Researcher: A lone tryptophan among helices, just ahead of a lysine-bearing tail, marks the site on our target, a Bifidobacterium sugar transferase. The binder is an antibody Fv, numbered sequentially along each chain.

Target: MAIIINDYQPKGDETVEVQFPGSKTRYKVKSPDALTIGDLRAITSGDIDCFYTLFPAEAHPLLDQLHPEQLNGFITAWTGSPKD

Starting design: VH: QVQLQQSDAELVKPGASVKISCKASGYNTILYPIHWVKQKPEQGLEWIGYIIPFNSLTKYNEKFKGKATLTADKSSSTAYMQLNSLTSEDSAVYFCKMKRYEYWGQGTTLTVSS VL: DIVMTQSQKFMSTSLGNRVSVTCKASQNVDDDLAWFQQKPGQSPKTLIYSASTRHSGVPDRFTGSGSGTDFTLTINNVQSEDLAEYFCQQDDSVPVTFGGGTKLEIK

A model of the two together, with the target as the first chain:
Amino acid sequence: MAIIINDYQPKGDETVEVQFPGSKTRYKVKSPDALTIGDLRAITSGDIDCFYTLFPAEAHPLLDQLHPEQLNGFITAWTGSPKD
Amino acid sequence: QVQLQQSDAELVKPGASVKISCKASGYNTILYPIHWVKQKPEQGLEWIGYIIPFNSLTKYNEKFKGKATLTADKSSSTAYMQLNSLTSEDSAVYFCKMKRYEYWGQGTTLTVSS
Amino acid sequence: DIVMTQSQKFMSTSLGNRVSVTCKASQNVDDDLAWFQQKPGQSPKTLIYSASTRHSGVPDRFTGSGSGTDFTLTINNVQSEDLAEYFCQQDDSVPVTFGGGTKLEIK
Repeated sequence: MAIIINDYQPKGDETVEVQFPGSKTRYKVKSPDALTIGDLRAITSGDIDCFYTLFPAEAHPLLDQLHPEQLNGFITAWTGSPKD
Repeated sequence: QVQLQQSDAELVKPGASVKISCKASGYNTILYPIHWVKQKPEQGLEWIGYIIPFNSLTKYNEKFKGKATLTADKSSSTAYMQLNSLTSEDSAVYFCKMKRYEYWGQGTTLTVSS
Repeated sequence: DIVMTQSQKFMSTSLGNRVSVTCKASQNVDDDLAWFQQKPGQSPKTLIYSASTRHSGVPDRFTGSGSGTDFTLTINNVQSEDLAEYFCQQDDSVPVTFGGGTKLEIK
């Protein structure tokens, strides 16, 4: 007797595009609905590094240059929260 | 399907503080804002603020800064609203709400009585 | 702050009729507009989100229309269980704001 885990069907786009200040490159980042349990554990591990796992390594220096207000702006847009 | 379960009704004295909880069921709920809304009898709805549980990013209605403090425990998928220095004007039903799935909690009635 | 105005505070209709509840925003809110139904002693229930998308389980007789500043909730074939208060909400911008509500009576 086996328990079969069905395929997950996301309800919206699996990724969004993110463009950093001073770069024309657009990086694909998983949308919140597309995160797996593994992704969630990485994000909730409890420090600022949690957002780096959403991005490929070549984008990490660009993340390093963000002001906290810019990171909050990303989180607001990424989660679909009301704008300021 | 996501459900929002709020803590029980509170009867408190003026000057006290109260902490109302809102537990979200389901995965990924910590990534979306939990909104808090006040409703007094025969009055409209007032937005208090929101918190995004996974990083505790908060926004407040200016009217409620100093009155309400929003916190969250992402390990239990629970948001909290603390109301301080209670007066009779704070007597109301308080709702939590999640925009992403458009669900409302059942409401928590707060009665501030001398 | 974006003011949400529901100009009709009370509406009265008969079973089977069509009614339209209007909501006007003081500035553009795109389609970030929701409609809620609230019955006495109950929490609000989401009917429509994103201006025109019905929430799960909401009957087809409820439709939302409009964008920008002018929005309408239309209830076709009004039923006795539609006796409630209806209000709109914008969540385009902080602070999130609500309309004053429209109470529907059915005679």

Modeller: All structures and binding effects here are predicted by computer, not measured in a laboratory.

Researcher: The starting design is our template until something outranks it. What about heavy-chain Y32R+H35R+L57Y+Y101G?

Modeller: It ranks far worse, with no reliable pose. In the template, heavy-chain Y32 rests on target P32 and hydrogen-bonds to D33, H35 meets target P82, L57 covers target N72 and I75, and Y101 grazes target D33. Long, charged arginines may fit poorly against prolines, but no replacement is isolated.

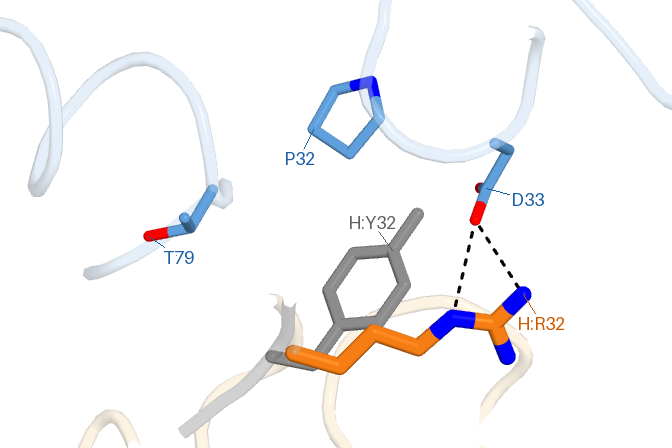
Heavy-chain Y32R, old side chain gray and new orange, with target P32, D33 and T79 in blue. Each close-up shows one of several predicted models, with close polar atoms joined by dashes; the description keeps to bonds found in a majority of the models.

Researcher: And heavy-chain Y32F with light-chain D91R?

Modeller: Predicted affinity falls sharply, and the placement is uncertain. Phenylalanine lacks the hydroxyl that tyrosine can offer target D33, while D91R reverses a charge near target P82. Either could be responsible.

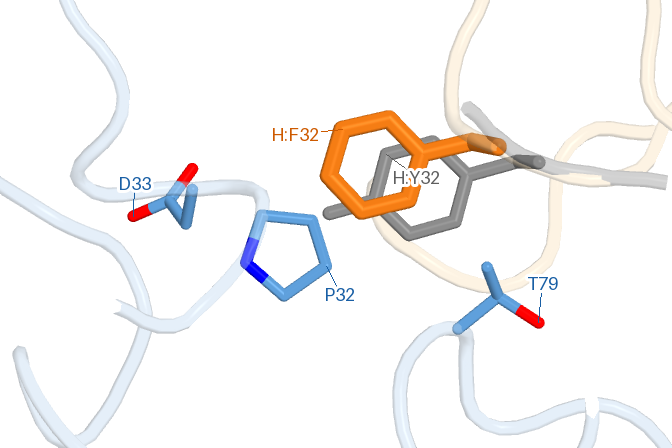
Heavy-chain Y32F with target P32, D33 and T79.

Researcher: What do heavy-chain N28I+L57V and light-chain S93G+V94L do?

Modeller: They rank much lower, without a dependable structure. Isoleucine cannot reproduce heavy-chain N28's hydrogen bond to the target P32 backbone, and valine shortens the reach toward target I75. The light-chain pair might disturb V94's backbone bond to target K83.

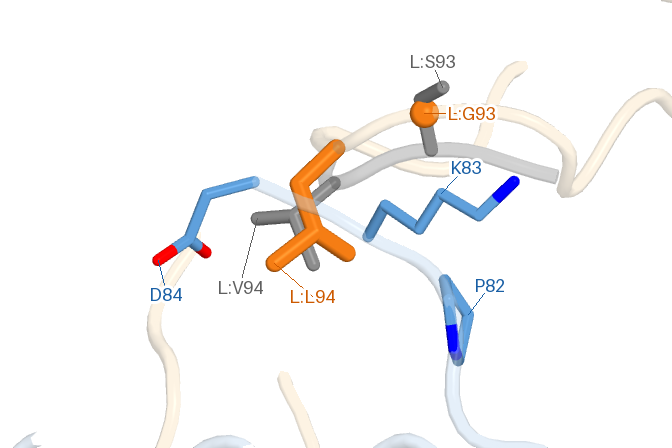
Light-chain S93G+V94L with target P82, K83 and D84.

Researcher: How about heavy-chain H35M+L57M+K59R with light-chain V94W?

Modeller: This is predicted to diminish binding greatly, and no convincing pose emerges. Heavy-chain H35 and light-chain V94 both meet target P82 in the template, so tryptophan may crowd it. The methionines, or the altered salt bridge to target D84, could also matter.

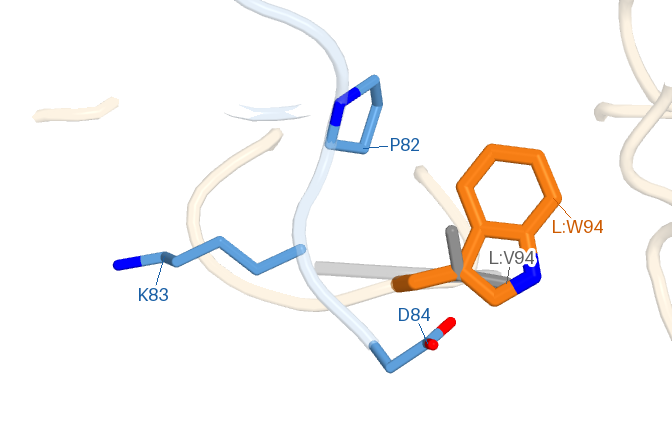
Light-chain V94W, laid onto the template's pose, with target P82, K83 and D84.

Researcher: Heavy-chain K59F alone?

Modeller: The modelled interface deteriorates. Lysine's salt bridge to target D84 becomes mere packing, and a ring probably cannot compensate that carboxylate. The light chain gains some packing on the tail, but heavy-chain contacts with target T44, I75 and W78 slip.

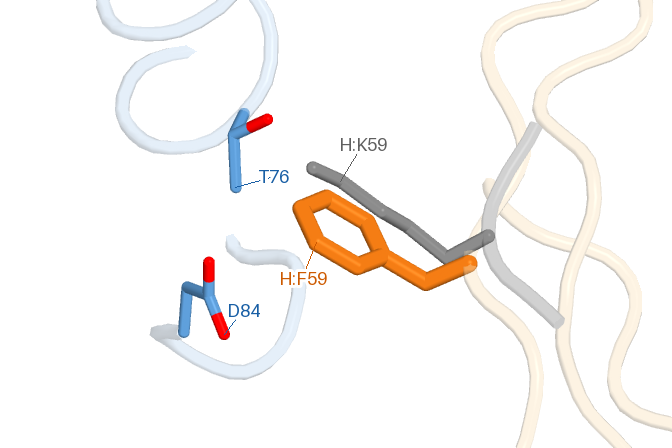
Heavy-chain K59F with target T76 and D84.

Researcher: What happens with heavy-chain I30L+Y50F?

Modeller: The ranking is essentially unchanged, so the template stays. Leucine skims target T44 as isoleucine does, though heavy-chain K74 loses its contact there. Phenylalanine still lies against target S81 and P82, suggesting that the hydroxyl is dispensable here.

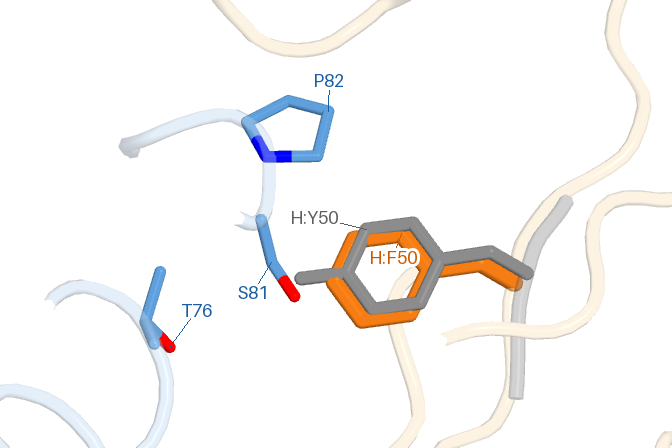
Heavy-chain Y50F with target T76, S81 and P82.

Researcher: And heavy-chain L57Q with light-chain S93R?

Modeller: Predicted affinity rises, making this the template. Glutamine trades leucine's packing on target N72 and I75 for a hydrogen bond to T76. Arginine bonds to the target D84 backbone, which serine does not reach, despite approaching the positive K83. These bonds may outweigh lost packing on target W78 and T44, though their shares are unknown.

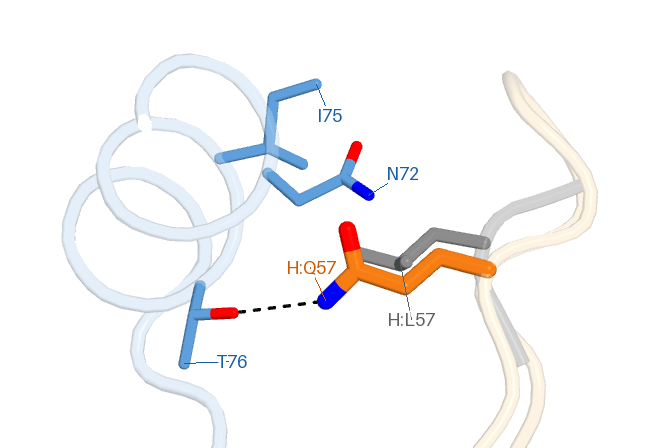
Heavy-chain L57Q with target N72, I75 and T76.

Researcher: How does heavy-chain P33N with light-chain R93D fare?

Modeller: It ranks far lower. Asparagine turns packing on target S81 into a hydrogen bond, but sacrifices proline's rigidity. Aspartate might seem suited to target K83, yet only brushes it and loses the bond to the D84 backbone. Either sacrifice could explain the drop.

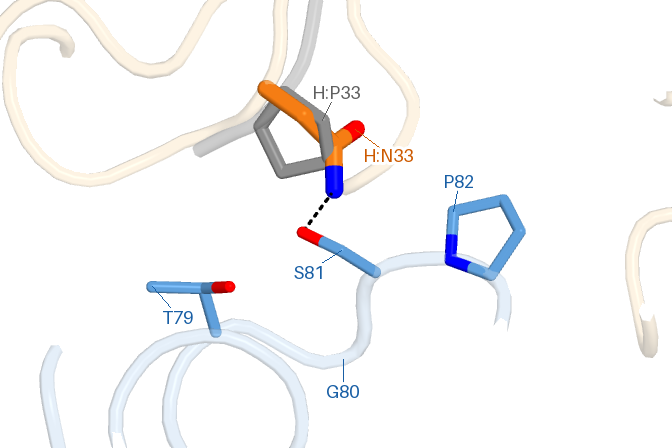
Heavy-chain P33N with target T79, G80, S81 and P82.

Researcher: What about heavy-chain N28R?

Modeller: It is predicted to boost binding and is carried forward. Asparagine bonds to the target P32 backbone and touches L40. Arginine bonds to the backbone at target P32, D33 and L35, and packs against Y8 and D33. Its long, donor-rich side chain probably suits this cluster of carbonyls. Heavy-chain packing on target I75 and W78 also recovers.

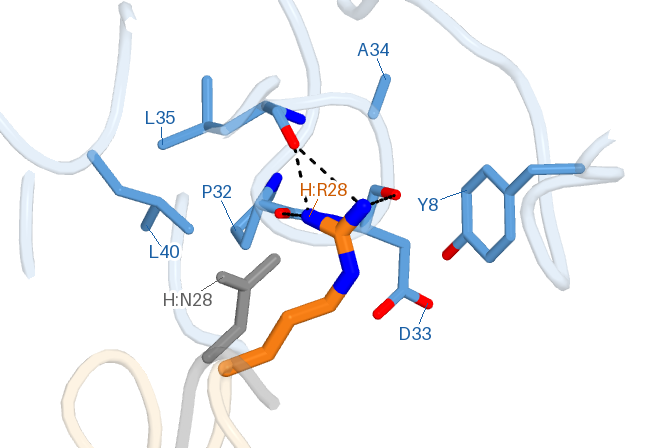
Heavy-chain N28R with target Y8, P32, D33, A34, L35 and L40.

Researcher: And heavy-chain Y32F+P33L with light-chain D30Q+D92E?

Modeller: The variant ranks much worse, and its pose is unresolved. The hydroxyl near target D33 disappears again, along with the heavy-chain proline. Near target K83, the light chain loses one acid and lengthens its salt-bridge partner. The effects cannot be separated.

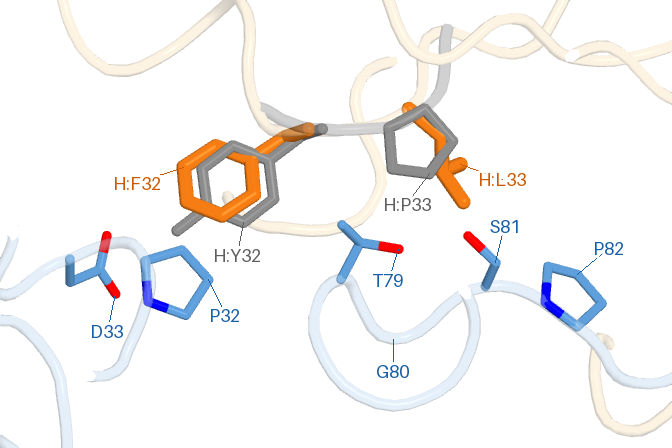
Heavy-chain Y32F+P33L with target P32, D33, T79, G80, S81 and P82.

Researcher: What comes of heavy-chain N55A+R100H+E102S with light-chain D92Y?

Modeller: The modelled interface improves, and this becomes the template. Alanine settles against target F51 and I75, which asparagine by now only grazes. Histidine swaps a salt bridge to target D33 for a hydrogen bond, perhaps easing repulsion from target K11. Position 102 has no lasting contact either way. Tyrosine gives up the salt bridge to target K83, but packs along that lysine, hydrogen-bonds to it and keeps the backbone pairing. The credit belongs to the set.

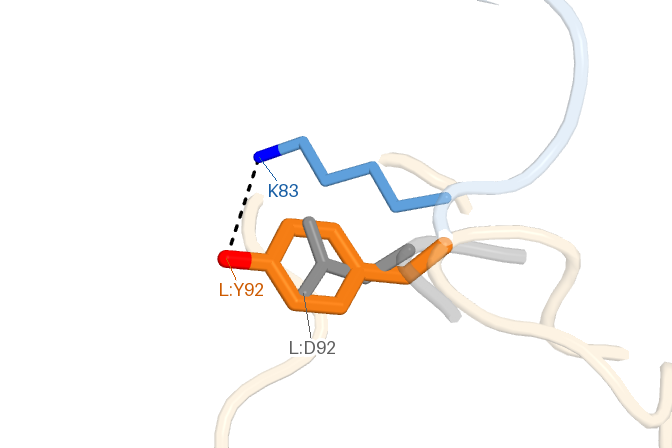
Light-chain D92Y with target K83.

Researcher: Heavy-chain I30F+L31W with light-chain R93D+V94L?

Modeller: Predicted affinity falls steeply, with no trustworthy placement. Heavy-chain L31 nestles among target P32, L35 and L40, where tryptophan may be too large, especially beside a new phenylalanine. The light-chain replacements also alter both residues contacting target D84.

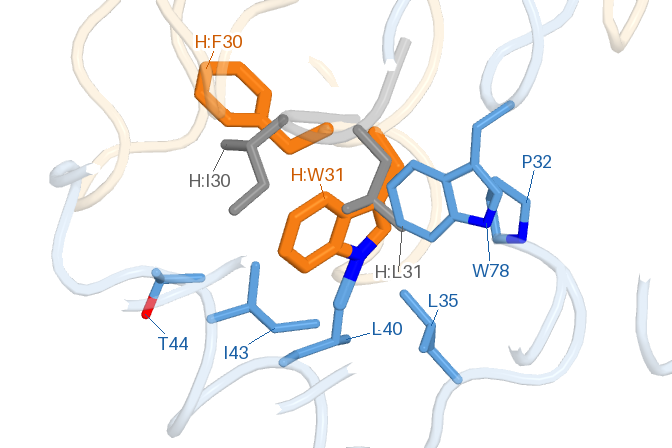
Heavy-chain I30F+L31W with target P32, L35, L40, I43, T44 and W78.

Researcher: How about heavy-chain Y27W+F54Y with light-chain Y92M+R93S?

Modeller: That ranks far lower. Tryptophan moves from grazing target L40 to packing on I37. Tyrosine keeps phenylalanine's contacts with target I43, C50, F51 and W78, though its hydroxyl may be unwelcome in so nonpolar a pocket. The clearest losses are on the light chain, whose side chains release target K83 and D84, leaving the backbone pairing with K83.

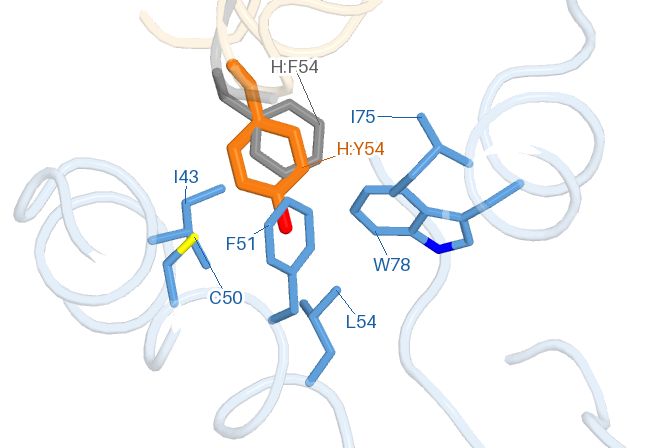
Heavy-chain F54Y with target I43, C50, F51, L54, I75 and W78.

Researcher: And heavy-chain L31R by itself?

Modeller: The modelled interface deteriorates severely. Arginine still touches target P32 and L40 and bonds to the P32 backbone, but leaves L35. Meanwhile, heavy-chain R28 loses its bonds to target P32 and L35. The arginines probably compete, and the new charge sits on a nonpolar patch.

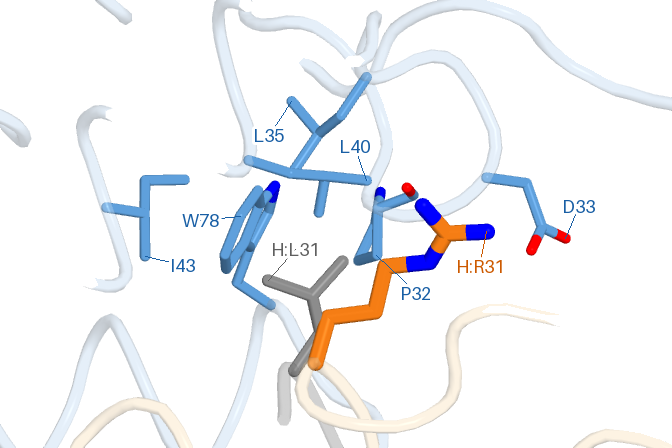
Heavy-chain L31R with target P32, D33, L35, L40, I43 and W78.

Researcher: What do heavy-chain R28F+L31Y+F54W and light-chain D91S give?

Modeller: A much worse ranking and no credible pose. Phenylalanine cannot supply arginine's bonds to the target backbone, and the bigger rings may overfill the patches at target L35 and F51. Light-chain D91 only skims target P82, so contacts say little about its replacement.

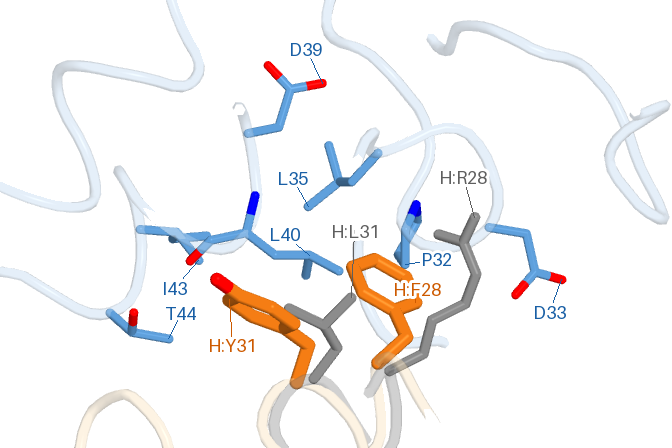
Heavy-chain R28F+L31Y, laid onto the template's pose, with target P32, D33, L35, D39, L40, I43 and T44.

Researcher: And heavy-chain I52R?

Modeller: It is predicted to diminish binding. Arginine retains isoleucine's packing on target I75 and T79 and adds a hydrogen bond to S81. Despite other small gains, heavy-chain F54 leaves target W78, and A55 leaves target F51 and I75. The longer residue apparently unsettles its neighbours.

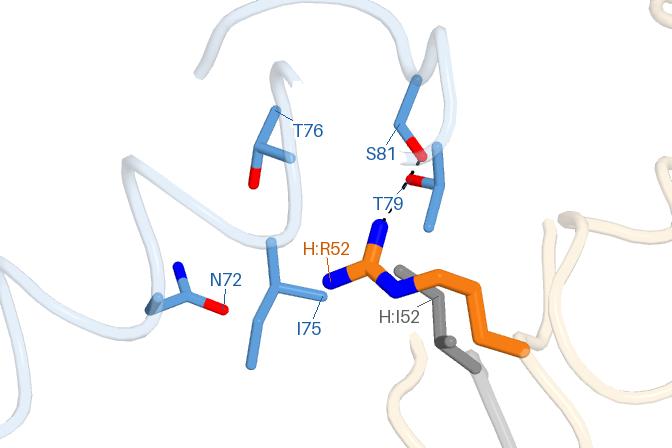
Heavy-chain I52R with target N72, I75, T76, T79 and S81.

Researcher: Which design ranks highest overall?

Modeller: The one carrying heavy-chain N28R+N55A+L57Q+R100H+E102S and light-chain D92Y+S93R. It ranks far above the start, with a confidently predicted interface.

Final design: VH: QVQLQQSDAELVKPGASVKISCKASGYRTILYPIHWVKQKPEQGLEWIGYIIPFASQTKYNEKFKGKATLTADKSSSTAYMQLNSLTSEDSAVYFCKMKHYSYWGQGTTLTVSS VL: DIVMTQSQKFMSTSLGNRVSVTCKASQNVDDDLAWFQQKPGQSPKTLIYSASTRHSGVPDRFTGSGSGTDFTLTINNVQSEDLAEYFCQQDYRVPVTFGGGTKLEIK

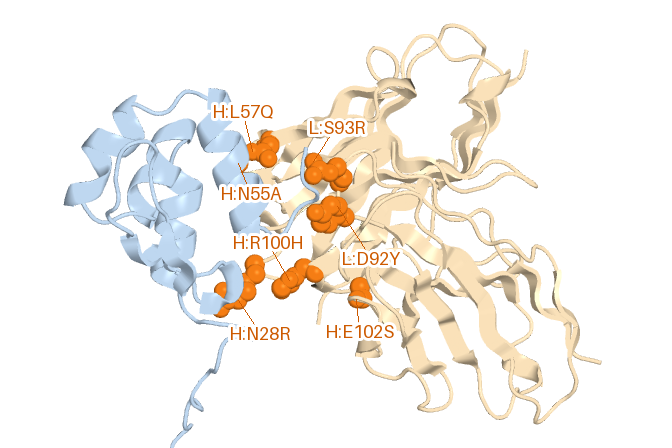
The final complex, target pale blue and binder pale orange, with side chains that differ from the start as orange spheres.

Researcher: What does this target want from a binder?

Modeller: Around target P32 to L35, the predictions favor hydrogen-bond donors beside compact nonpolar packing. On the heavy chain, that means R28, the only gain shown in isolation, with L31, Y32 and H100.

Along the helices around target F51 and I75, they favor heavy-chain I52, F54 and A55, with Q57 bonding to target T76.

At the tail, they favor heavy-chain H35, a ring at heavy-chain 50 and light-chain V94 and V96 against target P82. Light-chain Y92 and R93 hold target K83 and the D84 backbone, while heavy-chain K59 answers D84's charge.

They disfavor arginine at heavy-chain 31 or 52 and phenylalanine at 59. Replacing heavy-chain Y32, enlarging light-chain V94 or removing light-chain R93 also looks risky, although that evidence comes only from combined replacements.